# A helical minibinder against Maeo_1037

How can a small helical protein grip a surface where hydrophobic side chains lie scattered among charges and exposed backbone? That was the problem posed by this loop-rich site on the UPF0179 protein Maeo_1037 from Methanococcus aeolicus. All structures and binding outcomes here were computed, and none was measured experimentally.

The target sequence: MDKRITLIGSKIAKTGNEFIYCGVLEECSECRFKKICHDGLIVGKRYRIVSVRSAKHPCIAYGDGVKVIEVEPSNNFTILIESKKALEGLTLSHSDIQCNNILCKYYNLCHSEGMPEKYKIMELHEKIKCPKGNSLIKATVSTIN

The starting binder, 94 residues long: GEYERELEQVERAIEFWEMFALQMRQKVSNAPSSNKEAKRRFRRFLKRAKKKIDKSLEDFKKGKITKDEFGEKLRISLEEIKEAYNQTIRELNQ

Backbone model:
Amino acid sequence: MDKRITLIGSKIAKTGNEFIYCGVLEECSECRFKKICHDGLIVGKRYRIVSVRSAKHPCIAYGDGVKVIEVEPSNNFTILIESKKALEGLTLSHSDIQCNNILCKYYNLCHSEGMPEKYKIMELHEKIKCPKGNSLIKATVSTIN
Amino acid sequence: GEYERELEQVERAIEFWEMFALQMRQKVSNAPSSNKEAKRRFRRFLKRAKKKIDKSLEDFKKGKITKDEFGEKLRISLEEIKEAYNQTIRELNQ
């Protein structure tokens, strides 16, 4: 298991949260903690936070400070997809769900940043009650590469 | 209560905004281009956007705006970030 220690903005440092690592920030090029924050992380790879240390540290890139986290690679993750497109084992091309309700509790499952162009449906779960009336189902998906 | 439920919704939306802004900032920072001024302008834009969101959150906590008014400000901010990102990438790719 290839777990890594890194740091991330304090407001998003929560166990279970996932993110796509998109690379070193310009402000970090001269930072004395650059290696700790970035070494071992692969650009474009999705990671899941498995532990969070509570101490907050100042960071020029994160105005609200950062926390030390432990992460692991995540190749399977949960999204919402249209029920009419959902069949276990099917490979789908990513398509947008047309919804602007950013306060919806499901918003991050409908608008997951870093979705690959294609994904495979590994498991279908329950349909959810979409406030806008869309027919959506939770699915565990896997990246194809 | 109701305030706590609304605050949870607002904070969850801010978490999405923070992650989205970070990813856009990382992508611009790592684009293969020598156009440092375009990258700097985008970073300054994101700093201003963050200040506006932080003020909107404080206004919500003080009861000066409703949850829905906050949500609209956040939605607009995301659209502005998307447009600024796209403009910046076009400049970096010339």

The binder's first helix supplied most of the interface. Its second helix offered positive charges to target E26, E27 and D64, and its third lay against target N100, I102 and L103. Each round mutated the best design so far and was judged against it. Residues belong to the binder unless marked as the target's.

1. E15N and M19I, in the first helix, were together predicted to boost binding. Position 15 traded a salt bridge with target K14 for a hydrogen bond to target N17, while isoleucine kept methionine's contact with target I12. Their contributions could not be separated, and both were carried forward.

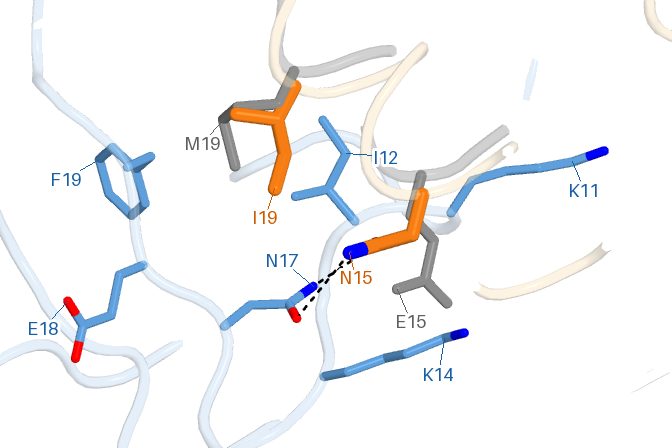
E15N and M19I near target I12, K14 and N17, with old side chains gray, new ones orange and target residues blue. The close-ups each come from a single predicted structure, whose polar contacts are dashed; the text counts only contacts that most of the models share.

2. With N30Y, the modelled interface improved. Asparagine had hydrogen-bonded to the backbone of target C22 and V24. Tyrosine gave up those bonds but stayed against target G23 and reached target V43, so added packing may have compensated. It was kept.

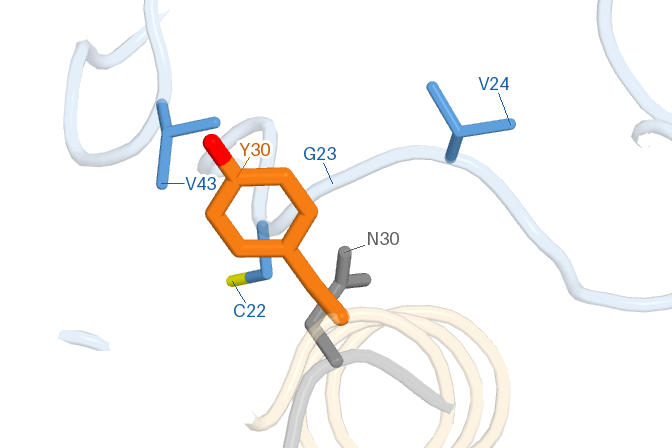
N30Y beside target C22, G23, V24 and V43.

3. F16Y with F20L ranked far lower. Tyrosine still lay against target Y107 and N108, but replaced packing on target H111 and E113 with hydrogen bonds. Leucine, like F20, touched target E113. Burying a hydroxyl or losing a ring may have been costly.

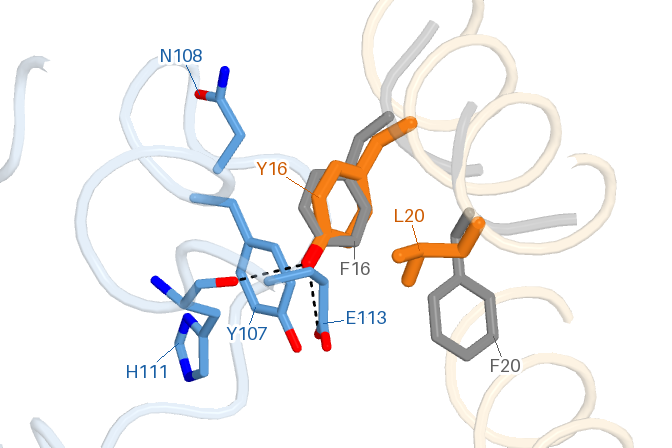
F16Y and F20L with target Y107, N108, H111 and E113.

4. Y30I and the second-helix mutation R43K were predicted to be very damaging. Yet isoleucine still met target G23 and V43, and lysine kept the salt bridges to target E26 and E27, losing only arginine's packing against the latter. These contacts hardly explained so large a drop.

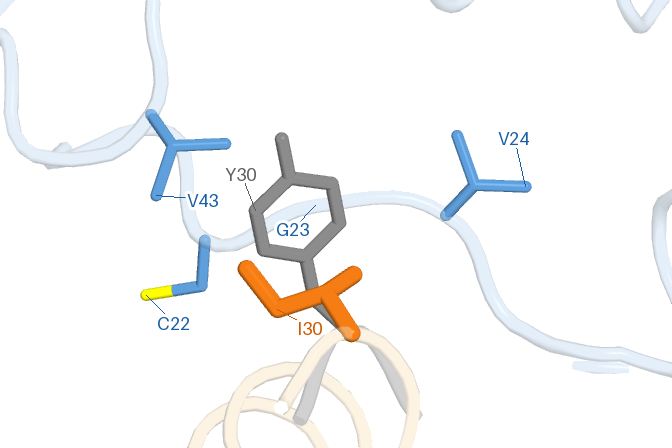
Y30I near target G23 and V43.

5. The modelled interface deteriorated sharply with Q26F and K27R. Phenylalanine could not reproduce glutamine's hydrogen bond to the backbone of target C22. Arginine lost lysine's contact with that cysteine and only grazed target E113 and G114.

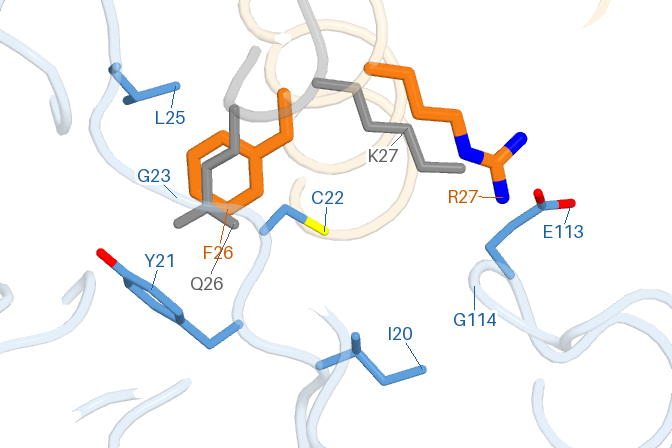
Q26F and K27R among target C22, G23, L25 and E113.

6. F16R with I19K was predicted to diminish binding greatly. Arginine bonded to the backbone of target I102 and C104, and lysine paired with target E113. These polar gains apparently could not replace the ring's broad contact and isoleucine's packing against target I12, N17 and F19.

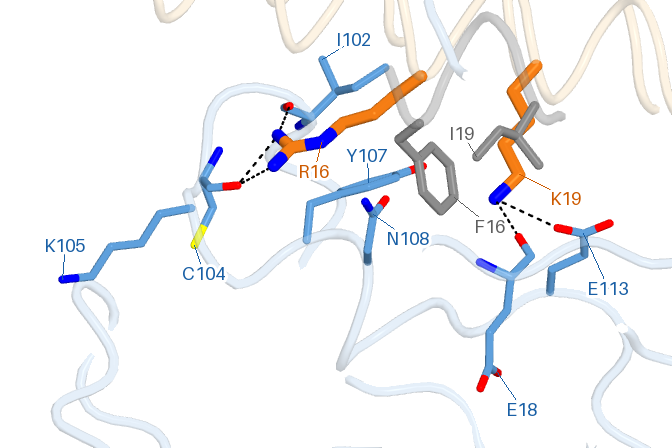
F16R and I19K with target E18, I102, C104, Y107 and E113.

7. R25M and S29K ranked much lower. R25 had formed a salt bridge with target E27 and a hydrogen bond to the backbone of target A61; methionine could make neither and rested on target Y62. Lysine also lost serine's bond to the backbone of target E26.

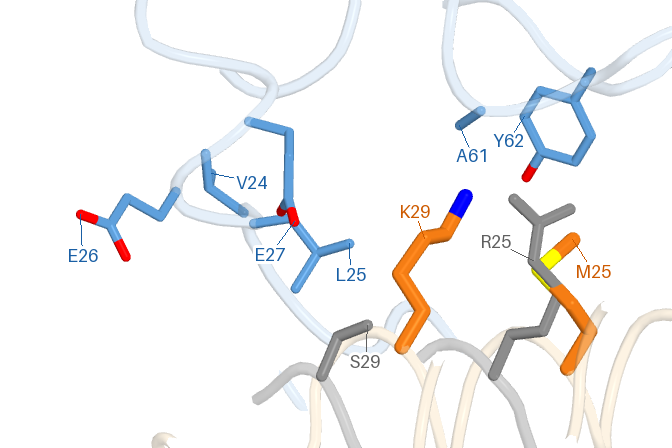
R25M and S29K near target L25, E26, E27, A61 and Y62.

8. E2K alone was predicted to be highly damaging. Neither side chain made lasting contact with the target, so direct contacts offered no explanation. One possibility was that positive charge near the amino terminus destabilized the first helix.

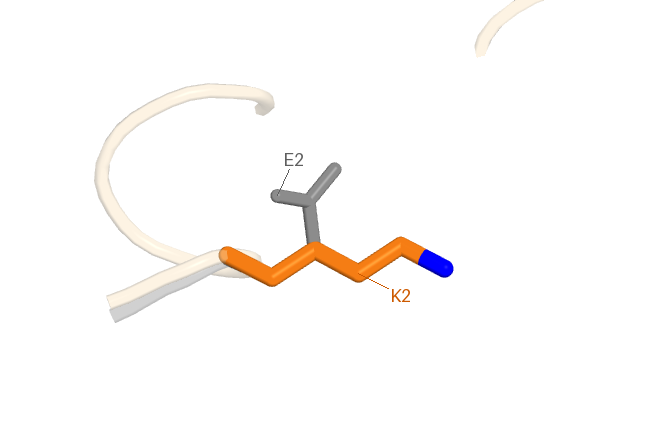
E2K, with no target residue close enough to draw.

9. V10I and E18L were predicted to be advantageous. Position 10 only brushed target L103 before and after, while position 18 stayed against target I12. Leucine plausibly suited that hydrophobic neighbor better than glutamate, though neither mutation was tested alone. Both joined the best design so far.

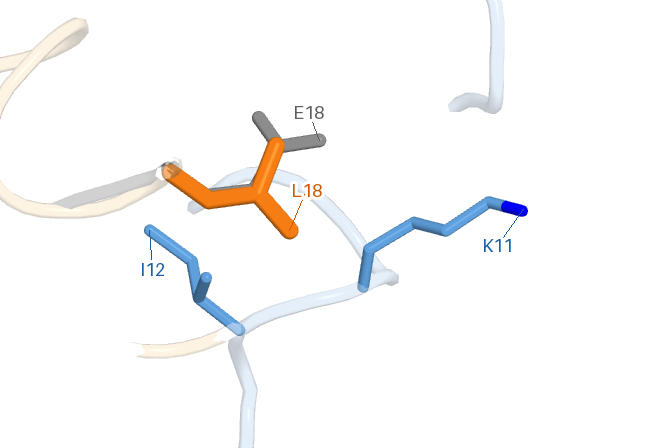
E18L beside target K11 and I12.

10. I19R with R25F ranked far lower. Arginine left the patch around target I12 and paired with target E113, but approached the like charge of target R46. Phenylalanine lost the polar links to target E27 and A61 and made little contact.

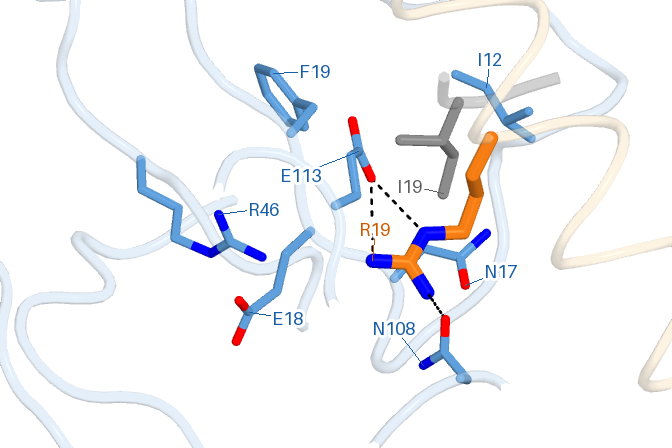
I19R among target I12, F19, R46, N108 and E113.

11. With F16N and Q23K, the modelled interface deteriorated badly. Asparagine hydrogen-bonded to target I102 and N108 but offered less surface than the ring. Lysine turned toward target E113, abandoning glutamine's bond to the backbone of target I20.

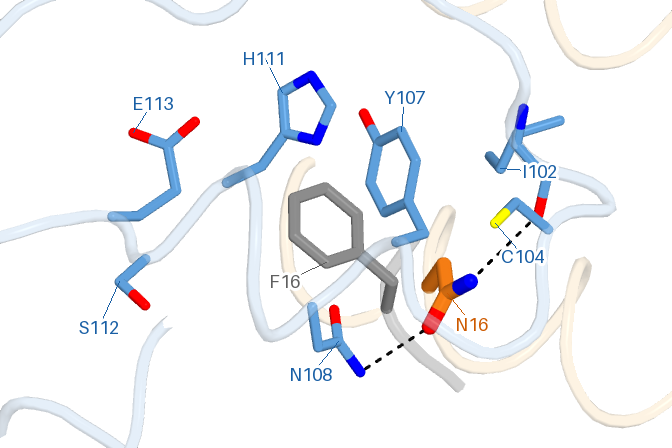
F16N near target I102, Y107 and N108.

12. N15S was predicted to diminish binding substantially. Serine preserved the hydrogen bond to target N17, leaving no local explanation. Farther away, K39 no longer packed against target E26, and R43 lost its salt bridge to that residue.

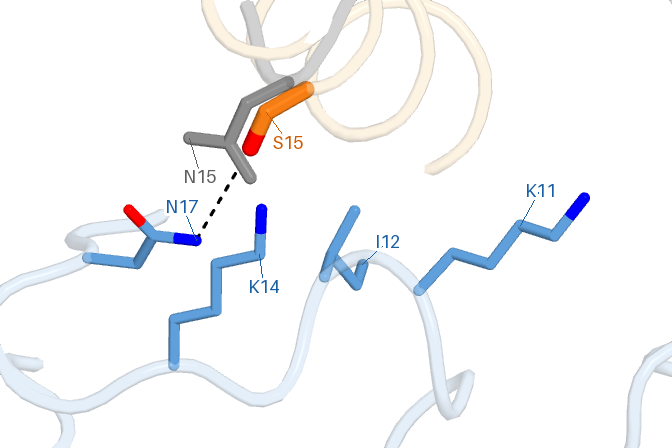
N15S beside target K14 and N17.

13. G71D and L78W, in the third helix, ranked far lower. L78 had rested against target I102, with G71 at the fringe of target I102 and L103. Larger side chains may have crowded this loop, but the binder could not be placed reliably enough to tell.

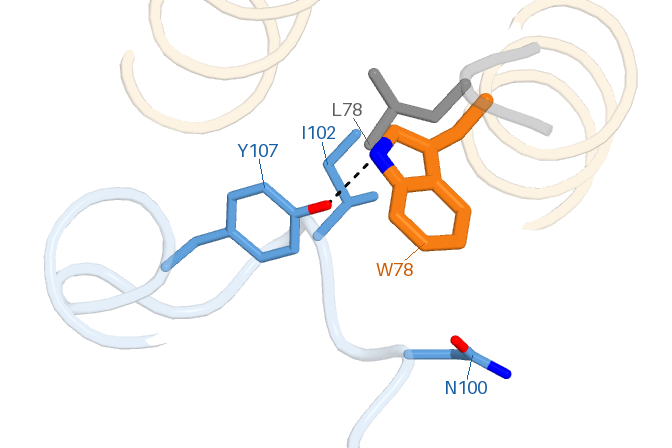
L78W with target N100, I102 and Y107.

14. Q26S was predicted to be severely damaging. Serine retained the bond to the backbone of target C22 but lost contact with target G23 and L25. This suggested that glutamine's length mattered as well as its polar tip.

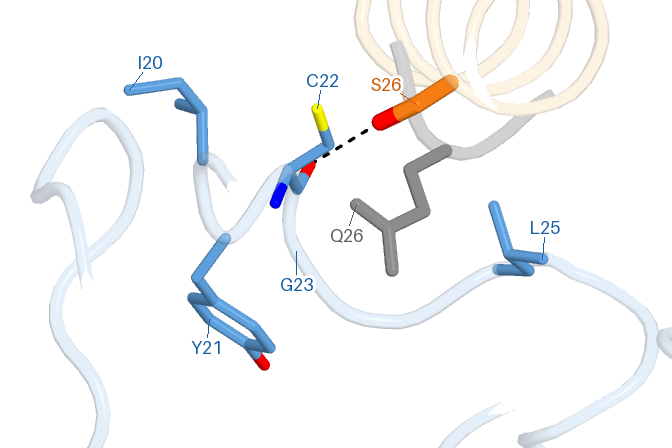
Q26S near target C22, G23 and L25.

15. Y30N with N93L was predicted to be tolerated, ranking about level. Asparagine recovered its bonds to the backbone of target C22 and V24, while position 93 made no lasting contact. Tyrosine's earlier advantage may therefore have depended on the surrounding sequence. Neither mutation was kept.

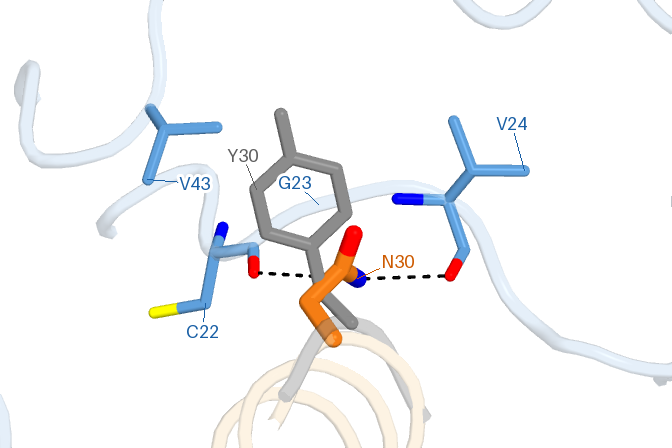
Y30N beside target C22, G23, V24 and V43.

16. L18D and R25L made the modelled interface deteriorate greatly. Aspartate put a charge against hydrophobic target I12. Leucine at 25, like methionine and phenylalanine before it, lost the salt bridge to target E27 and the hydrogen bond to target A61.

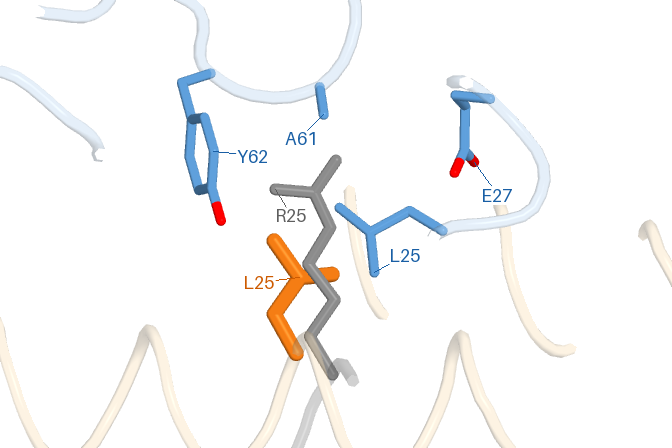
R25L with target L25, E27, A61 and Y62.

17. R12E with K39A ranked much lower. Position 12 left target K105 and paired with target K14, while alanine removed a salt bridge to target E26. The whole binder shifted, and F16 lost contact with target Y107.

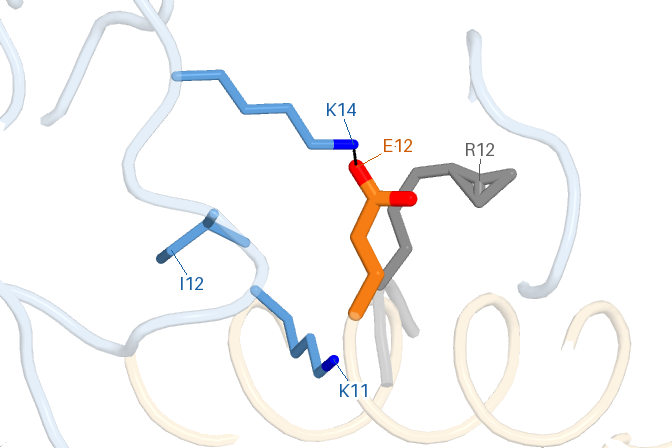
R12E near target K11, I12 and K14, with the old binder laid onto the new pose.

18. F16R with Y30N was predicted to diminish binding sharply. Arginine still touched target Y107 and N108 and added hydrogen bonds, while asparagine again bonded to target C22 and V24. Since Y30N had been tolerated in round 15, arginine was the likelier cause.

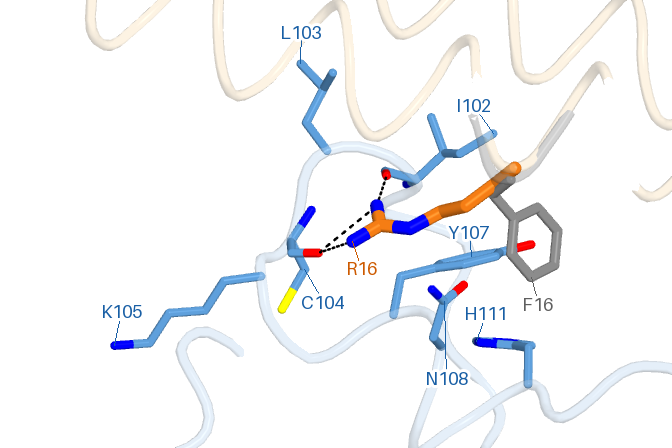
F16R among target I102, C104, Y107 and N108.

19. K67Y, in the third helix, ranked far lower. Both side chains lay against target L103, so the cause was unclear locally. Elsewhere, A13, N15 and L18 lost their contacts with target I102, N17 and I12, respectively.

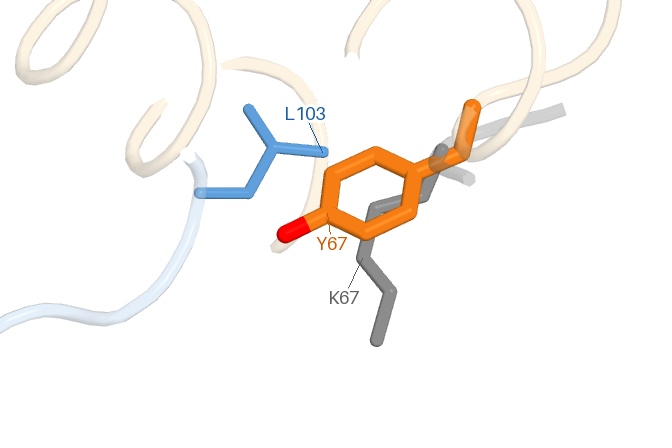
K67Y beside target L103.

The best design overall came from round 9. It carried V10I, E15N, E18L, M19I and N30Y, ranked far higher than the start, and had a confidently predicted interface.

Its sequence: GEYERELEQIERAINFWLIFALQMRQKVSYAPSSNKEAKRRFRRFLKRAKKKIDKSLEDFKKGKITKDEFGEKLRISLEEIKEAYNQTIRELNQ

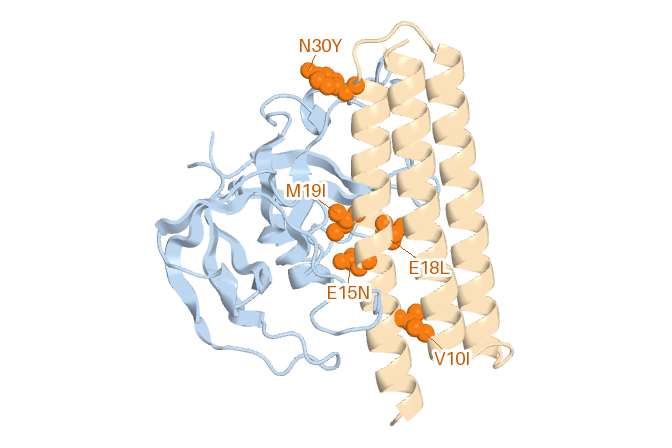
The final complex, with the target pale blue, the binder pale orange and side chains that differ from the start as orange spheres.

So what did this target want? The predictions favored a first helix with a hydrophobic middle: phenylalanine at 16 against target Y107 and N108, F20 beside it, and aliphatic side chains at 18 and 19 over target I12. Around these they favored polar groups with enough reach: N15 for target N17, Q23 and Q26 for exposed target backbone, and R25 for target E27 and A61. Position 30 accepted tyrosine or asparagine. The favored design also kept K39 and R43 facing the acidic patch at target E26 and E27, and K67 and L78 against target L103 and I102.

Many of these preferences were inferred from paired mutations. With that caution, the predictions argued against putting charges in the hydrophobic middle, replacing R25 or Q26 with hydrophobic residues, shortening N15 or Q26, adding bulky rings to the third helix's contact face, and reversing the charge at position 2.